Pyridoxamine 5'-Phosphate Oxidase and a Helical Minibinder: Swaps at the Interface

Target, pyridoxamine 5'-phosphate oxidase from an Acidobacteriota bacterium (possibly one domain of it): MEQQEQHAEQRAERAQPVLQLLQNERHGVLSTLSDKLDGWPYGSLMPFALTPQGEPLVLLSTLAEHTQNVLNDPRVSLFVHDEAGTRENPQAAARATLICLAEALAGKESVAAGERYLERFPQSARLFQMGDFKLFKLKVERIRYIGGFGDMYWVSRNDFAAAGAQ
Starting binder, a minibinder of 75 residues: GEEEERELAERREKFIAMLREIAEGIKAAGGPKAYEEFVDFLNFMRDLLPDLFDDESRRRIAEIFEEFFPEEYGQ

Here is the predicted structure of the unmutated complex.
């Protein structure tokens, strides 16, 4: 029991810079697999909020092409970078690519996630009363983190989950 | 092609209907910030549905502003 807690804390330390980046930024680039273009990558600017565990939450409209892509194939990535840091010193600026499976939320989980999304984006309040929008959680499979000056590594699902549990 | 144009037109009509419904709801609720609320909402929609903010939609959106916020819009 004590050894398992120590290993979880060590794994959480590897993921902390990613969580910090996600907490400080509000937009990323969502990459989806285009259904219309036979699987070619499709990029979208994407506002995101976070679950308490640090997983991205995105609000997807049934009218958007990226939503159709996700419904056809849930494999997505979210690229997030330290926008202000990149402008000041690109070599030190953090960035991460989150490799994810998109999962539509329902029930109590969707209500709780919606409250977190509204906290970050109050202007979205009326969209939650409409049937054309659904919250998706981006379930993290692995992350490529680049901190700058050669500081780069992969963060496993387990390391990310350990960090989010703290 | 012709099918792709038809799909875009259908998506546009649903989009405009949604914007109109929201503008109507904001206006009905009233208050001194109704116009700002609708503008903020539209700016957020541009993040969510950028492909649907084409020239035709912009004209339709202007009509929505003129209908529901005529005193604030048009300057």
């Amino acid at each position: 029991m004590e050894q398992q807690e120590q290993h979880a804390e060590q794994r959480a330390e590897r993921a902390q810079p990613v969580l910090q980046l996600l907490q400080n930024e509000r937009h990323g680039v969502l990459s989806t697999l285009s259904d219309k273009l036979d699987g070619w990558p499709y990029g979208s600017l994407m506002p995101f909020a976070l679950t308490p565990q640090g997983e991205p939450l995105v609000l997807l409209s049934t009218l958007a092409e990226h939503t159709q892509n996700v419904l056809n194939d849930p494999r997505v990535s979210l690229f997030v970078h330290d926008e202000a840091g990149t402008r000041e010193n690109p070599q030190a600026a953090a960035r991460a690519t989150l490799i994810c499976l998109a999962e539509a939320l329902a029930g109590k989980e969707s209500v709780a996630a919606g409250e977190r999304y509204l906290e970050r984006f109050p202007q979205s309040a009326r969209l939650f009363q409409m049937g054309d929008f659904k919250l998706f959680k981006l379930k993290v499979e692995r992350i490529r983190y680049i901190g700058g000056f050669g500081d780069m590594y992969w963060v496993s699902r387990n390391d990310f989950a350990a960090a989010g549990a703290q | 092609g012709e099918e792709e144009e038809r799909e875009l037109a259908e998506r546009r009509e649903k989009f405009i209907a949604m914007l109109r419904e929201i503008a109507e709801g904001i206006k009905a609720a009233g208050g001194p910030k109704a116009y700002e609320e609708f503008v903020d909402f539209l700016n957020f929609m541009r993040d969510l549905l950028p492909d649907l903010f084409d020239d035709e939609s912009r004209r339709r959106i202007a009509e929505i502003f003129e209908e529901f916020f005529p005193e604030e819009y048009g300057q």

The site on the target mixes greasy and charged surface. L45, P47, L59 and F133 lie on strands, L63 and M130 in loops, and Y117 and L127 in helices. Around them sit the charged residues K36, R126 and D132. The starting binder meets this surface with two helices and the loop after the second. Helix 1 contributes R11, K14, M18, I22 and I26; helix 2 contributes E37, F41, F44, M45, D47 and L48; the loop adds L49, D51 and L52.

Every structure and binding outcome described here was computed by a prediction model; none was measured. Each candidate carries one swap and is compared with the incumbent, the best design so far. A candidate predicted to be better becomes the new incumbent.

1. Binder L48, on helix 2, packs against target P47 and F133. What happens to the candidate with L48->R, which puts a long, positively charged side chain there?
Prediction: the swap is computed to be strongly unfavorable, and the incumbent stays. The model gives no reliable placement for the candidate, so its new contacts cannot be read. A likely reason is that a charge is poorly suited to a spot lined by proline and phenylalanine.

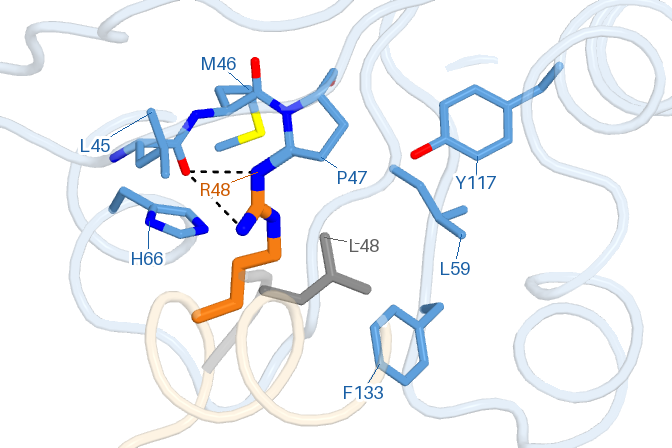
Close-up of L48->R with target residues including P47, Y117 and F133; the old side chain is gray, the new one orange and the target's residues blue. Dashes in these pictures mark polar contacts in a single prediction; the text goes by what most predictions agree on, which may be fewer bonds.

2. Next to it on helix 2, binder D47 rests against target P47. How does D47->I, trading a negative charge for a branched greasy side chain, change the prediction?
Prediction: the swap is expected to enhance affinity, and the candidate becomes the incumbent. I47 keeps the contact with target P47 and adds one with target L45. Probably a greasy side chain simply suits these two greasy neighbors better than an acid does.

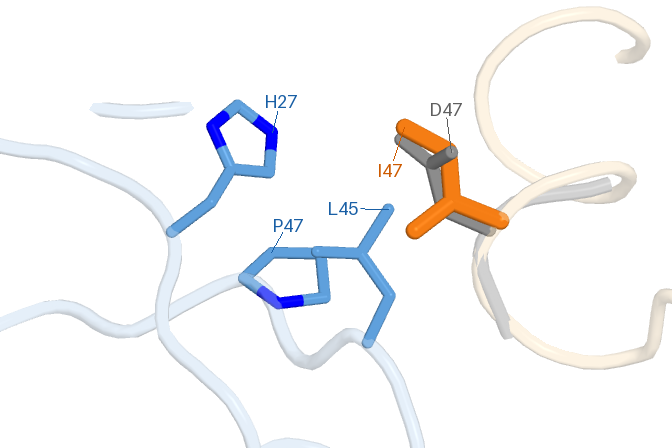
Close-up of D47->I with target H27, L45 and P47.

3. Binder E7, near the start of helix 1, makes only slight contact with target K36. Does E7->D, which keeps the negative charge on a shorter side chain, matter?
Prediction: the predicted effect is neutral, and the incumbent stays. D7 is modelled in a salt bridge with target K36, yet the candidate gains no clear advantage. The inference is that this charge pair, at the end of the helix, adds little to the predicted affinity.

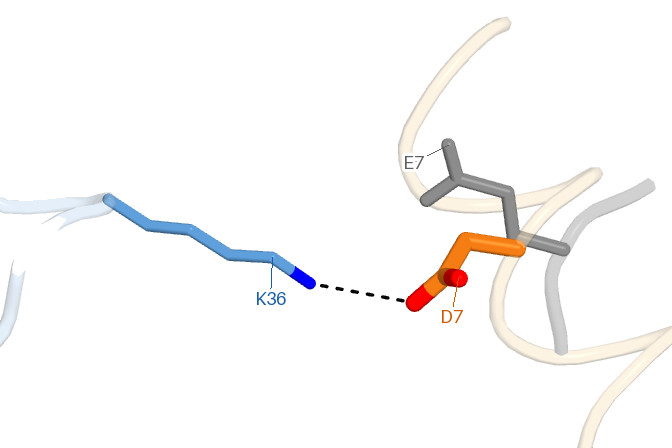
Close-up of E7->D with target K36.

4. Binder I22, on helix 1, packs against target R126 and M130. What does I22->E do, given that it offers a negative charge to the arginine?
Prediction: the swap is expected to reduce affinity, so the incumbent remains. E22 does form a salt bridge with target R126, but contact with target M130 is gone. Elsewhere, the binder's R11, K14 and I26 lose contacts too. One plausible reading is that the new charge pair does not repay the lost greasy packing.

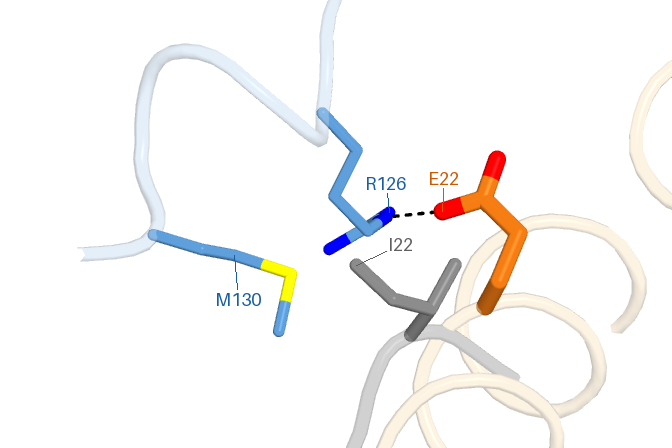
Close-up of I22->E with target R126 and M130.

5. Back at binder L48, which touches target P47 and F133, the candidate carries L48->K. How does lysine fare in this position?
Prediction: the predicted effect is strongly negative, and the incumbent is kept. Again the modelled placement is too uncertain for contacts to be described. As with arginine at this position, a positive charge among greasy target residues is the probable problem.

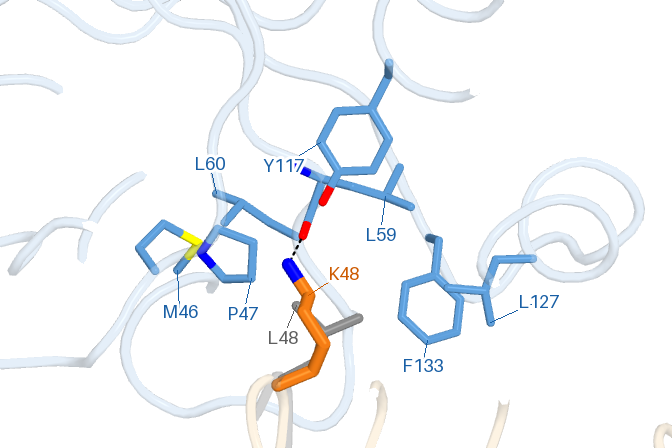
Close-up of L48->K with target residues including P47, Y117, L127 and F133.

6. Binder D40, on helix 2, only grazes target Q123. Does D40->E, one carbon longer with the same charge, change the outcome?
Prediction: affinity is expected to stay about the same, and the incumbent is unchanged. E40 also only grazes target Q123. With the charge preserved and so little contact before or after, a flat result is unsurprising.

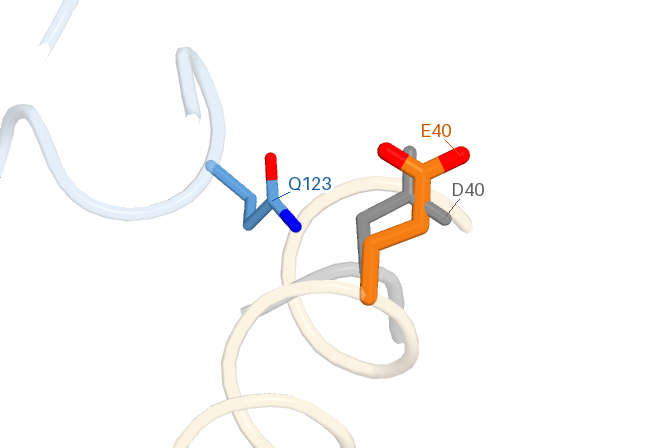
Close-up of D40->E with target Q123.

7. Binder F44, on helix 2, is the most connected side chain in the interface, touching target P47, Y117, F121, Q123, S124 and L127. Can F44->M, greasy but flexible and not aromatic, take its place?
Prediction: the swap is computed to be unfavorable, and the incumbent holds. M44 still reaches target P47, Y117, F121 and Q123, but not S124 or L127. The likely reason is that methionine fills this pocket less completely than the phenylalanine ring.

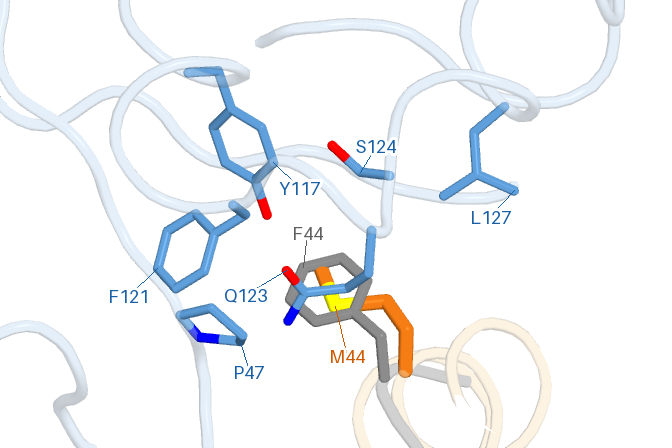
Close-up of F44->M with target P47, Y117, F121, Q123, S124 and L127.

8. Binder R11, on helix 1, uses its side chain to hydrogen-bond to the backbone of target L63. What follows from R11->Y, which swaps the charge for an aromatic ring with a hydroxyl?
Prediction: the predicted effect is close to nil, and the incumbent stays. Y11 packs on target L63, M130 and D132 and hydrogen-bonds to D132. Meanwhile the binder's K14, M18 and I22 each lose a contact. Gains and losses may roughly cancel.

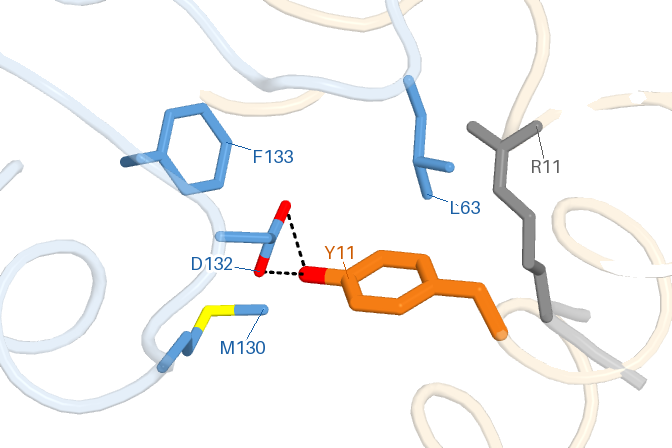
Close-up of R11->Y with target L63, M130, D132 and F133, the old binder laid onto the new pose.

9. Binder M18, on helix 1, packs against target M130 and F133. What does M18->I, a shorter and more rigid greasy side chain, bring?
Prediction: the swap is computed to be favorable, and the candidate becomes the new incumbent. I18 keeps target M130 and touches D132, while the contact with F133 drops out. The contacts alone do not explain the gain; the reduced flexibility of isoleucine may help.

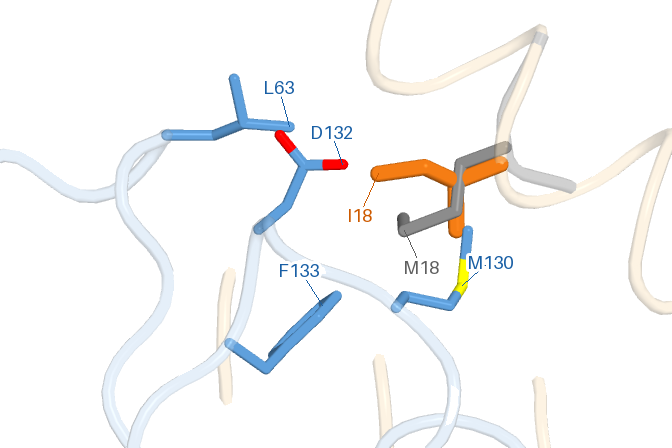
Close-up of M18->I with target L63, M130, D132 and F133.

10. Binder L49, in the loop after helix 2, packs against target S61, L63 and A64. What if L49->A trims it to a single methyl group?
Prediction: the swap is expected to reduce affinity by a large margin, and the incumbent remains. A49 scarcely meets target A64, and the binder's R11 loses its hydrogen bond to the L63 backbone. Alanine is probably too small to fill the space leucine occupied.

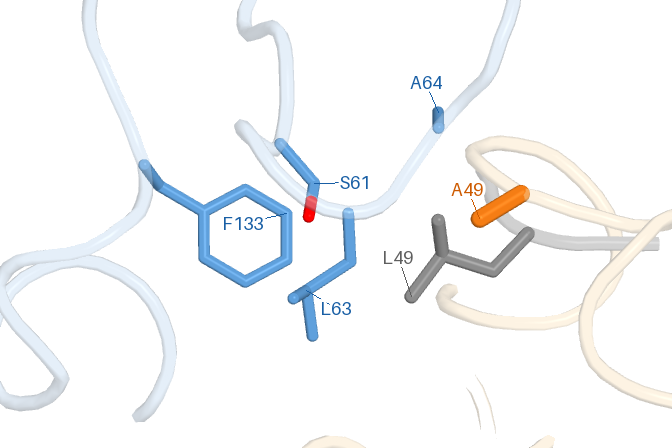
Close-up of L49->A with target S61, L63, A64 and F133.

11. Binder F44 now packs on target P47, Y117, F121, Q123 and S124. How does F44->Q, a polar side chain able to hydrogen-bond, perform there?
Prediction: the predicted effect is strongly negative, and the incumbent is retained. Q44 hydrogen-bonds to target S124 and to the backbone of Q123, but its packing on P47, Y117 and F121 disappears. Those hydrogen bonds seem not to make up for the lost greasy and aromatic contacts.

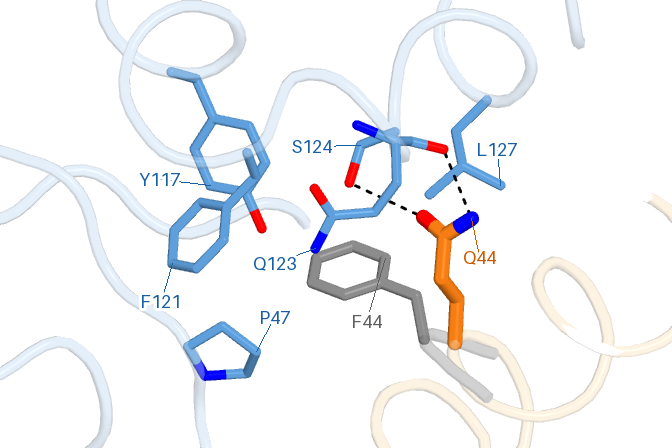
Close-up of F44->Q with target P47, Y117, F121, Q123, S124 and L127.

12. Binder K14, on helix 1, lies against target L63. What is the effect of K14->Y, bulkier and aromatic, without the positive charge?
Prediction: affinity is expected to fall, and the incumbent stays. Y14 packs on target L63 and also D132, while the binder's I18 loses its own contact with D132. The larger ring may be crowding its neighbor, though the contacts do not settle the matter.

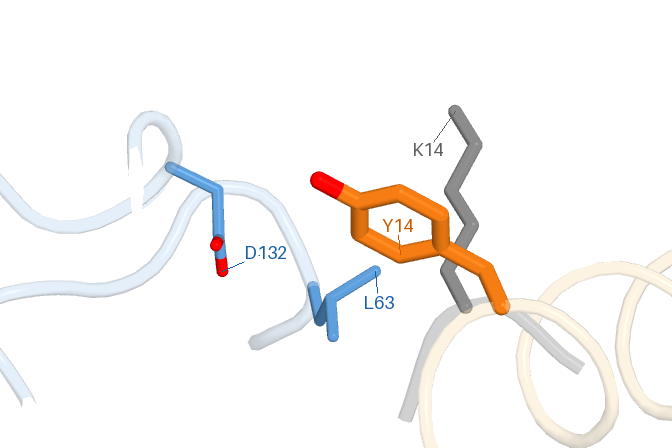
Close-up of K14->Y with target L63 and D132.

13. Binder I22, on helix 1, is in contact with target R126 and M130. Does I22->W, a much larger greasy side chain, improve on it?
Prediction: the swap is computed to be unfavorable, and the incumbent is kept. W22 touches target R126 but no longer M130, and the whole binder shifts. The binder's E4 and R11 gain salt bridges with target K36 and D132, yet R11 and K14 lose their contacts with L63. Tryptophan is probably too bulky for the existing fit.

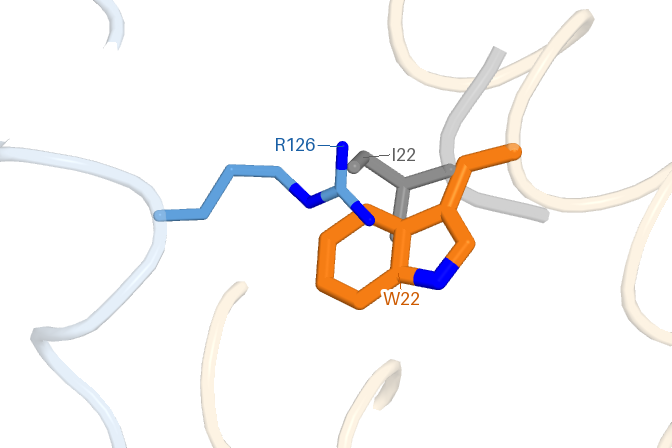
Close-up of I22->W with target R126, the old binder laid onto the new pose.

14. Binder R11 packs on target L63 and hydrogen-bonds to its backbone, with the like charge of target K36 nearby. With I18 now in place, what does R11->Y do?
Prediction: this time the predicted effect is strongly negative, and the incumbent remains. Y11 packs on target L63 and D132 and hydrogen-bonds to D132, but the binder's I18 loses D132 and I22 loses M130. The same swap was neutral when M18 was present, so its effect appears to depend on the neighboring side chain.

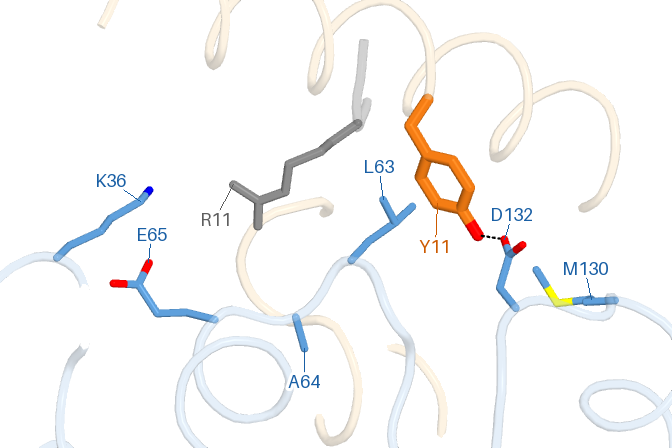
Close-up of R11->Y with target residues including K36, L63, M130 and D132.

15. Binder G25, on helix 1, has only marginal contact with target R126. Would G25->Y, which adds a large aromatic side chain, help?
Prediction: the swap is expected to reduce affinity, and the incumbent is unchanged. Y25 does pack on target R126, so the listed contacts do not explain the loss. The added bulk may fit poorly, but that is a guess.

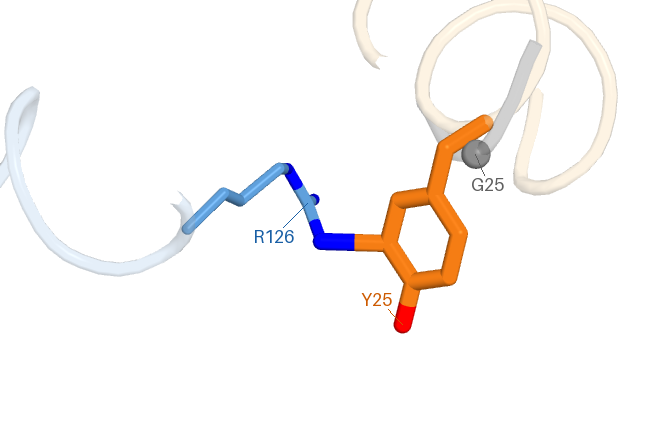
Close-up of G25->Y with target R126.

16. Binder I47, on helix 2, packs on target L45 and P47. What does I47->R, long and positively charged, change?
Prediction: the predicted effect is negative, and the incumbent stays. R47 keeps target P47 but loses L45. A charged side chain is probably a weaker partner than isoleucine for this greasy pair.

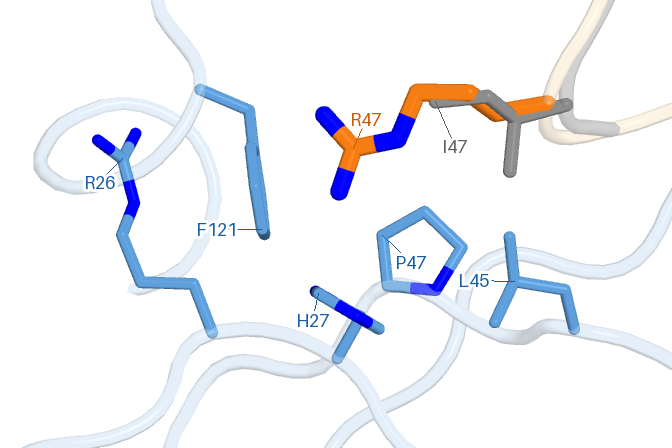
Close-up of I47->R with target residues including H27, L45 and P47.

17. Binder F41, on helix 2, packs on target L127. How does F41->L, smaller and not aromatic, compare?
Prediction: the swap is expected to enhance affinity, and the candidate becomes the incumbent. L41 touches target R126 as well as L127, and the binder's E21 gains contact with M130, although D51 loses its hydrogen bond to Y42. The smaller side chain may allow a closer fit here.

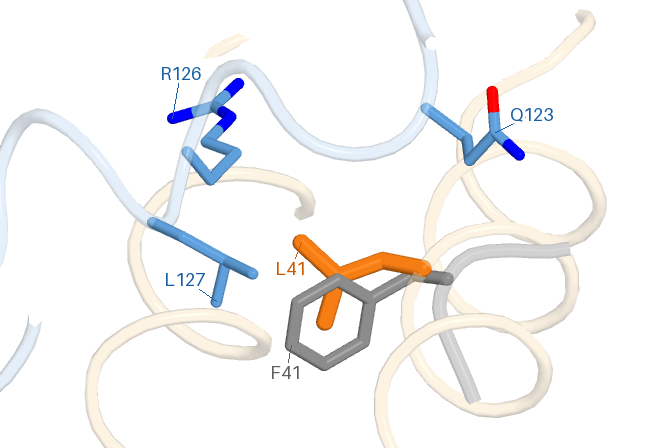
Close-up of F41->L with target Q123, R126 and L127.

The overall best design carries D47->I, M18->I and F41->L, and is predicted to be far better than the starting binder: GEEEERELAERREKFIAILREIAEGIKAAGGPKAYEEFVDLLNFMRILLPDLFDDESRRRIAEIFEEFFPEEYGQ

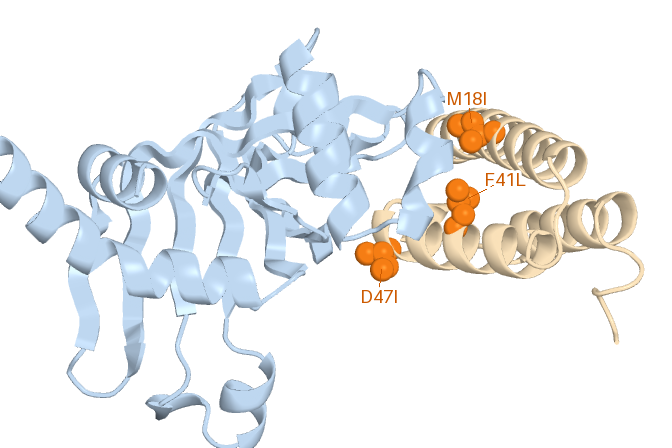
The whole final complex, with the target pale blue, the binder pale orange and the side chains that differ from the start shown as orange spheres.

What this target wants from a binder

The predictions favor a greasy core on helix 2 and the loop after it. Position 44 needs a large aromatic side chain against target P47, Y117 and F121; methionine is predicted to be weaker and glutamine much weaker. Position 48 needs leucine or something similarly greasy, since both positive charges tried there are strongly unfavorable. Position 49 needs leucine's bulk near target L63 and A64. At 47, isoleucine is favored over both aspartate and arginine.

Fit matters as much as greasiness. Leucine is favored over phenylalanine at 41, and isoleucine over methionine at 18. At 22, isoleucine is favored over both glutamate and tryptophan, so neither a salt bridge to target R126 nor extra size is enough. Tyrosine is disfavored at 14 and 25.

Position 11 depends on its surroundings: tyrosine is tolerated beside M18 but strongly disfavored beside I18, where arginine is the safer choice. At the edge, positions 7 and 40 accept either acid with little predicted change.

What to avoid, then, is charge or polarity facing the greasy center, trimmed side chains at filled positions, and added bulk along helix 1. A new hydrogen bond or salt bridge is not, by itself, a sign of a better predicted binder.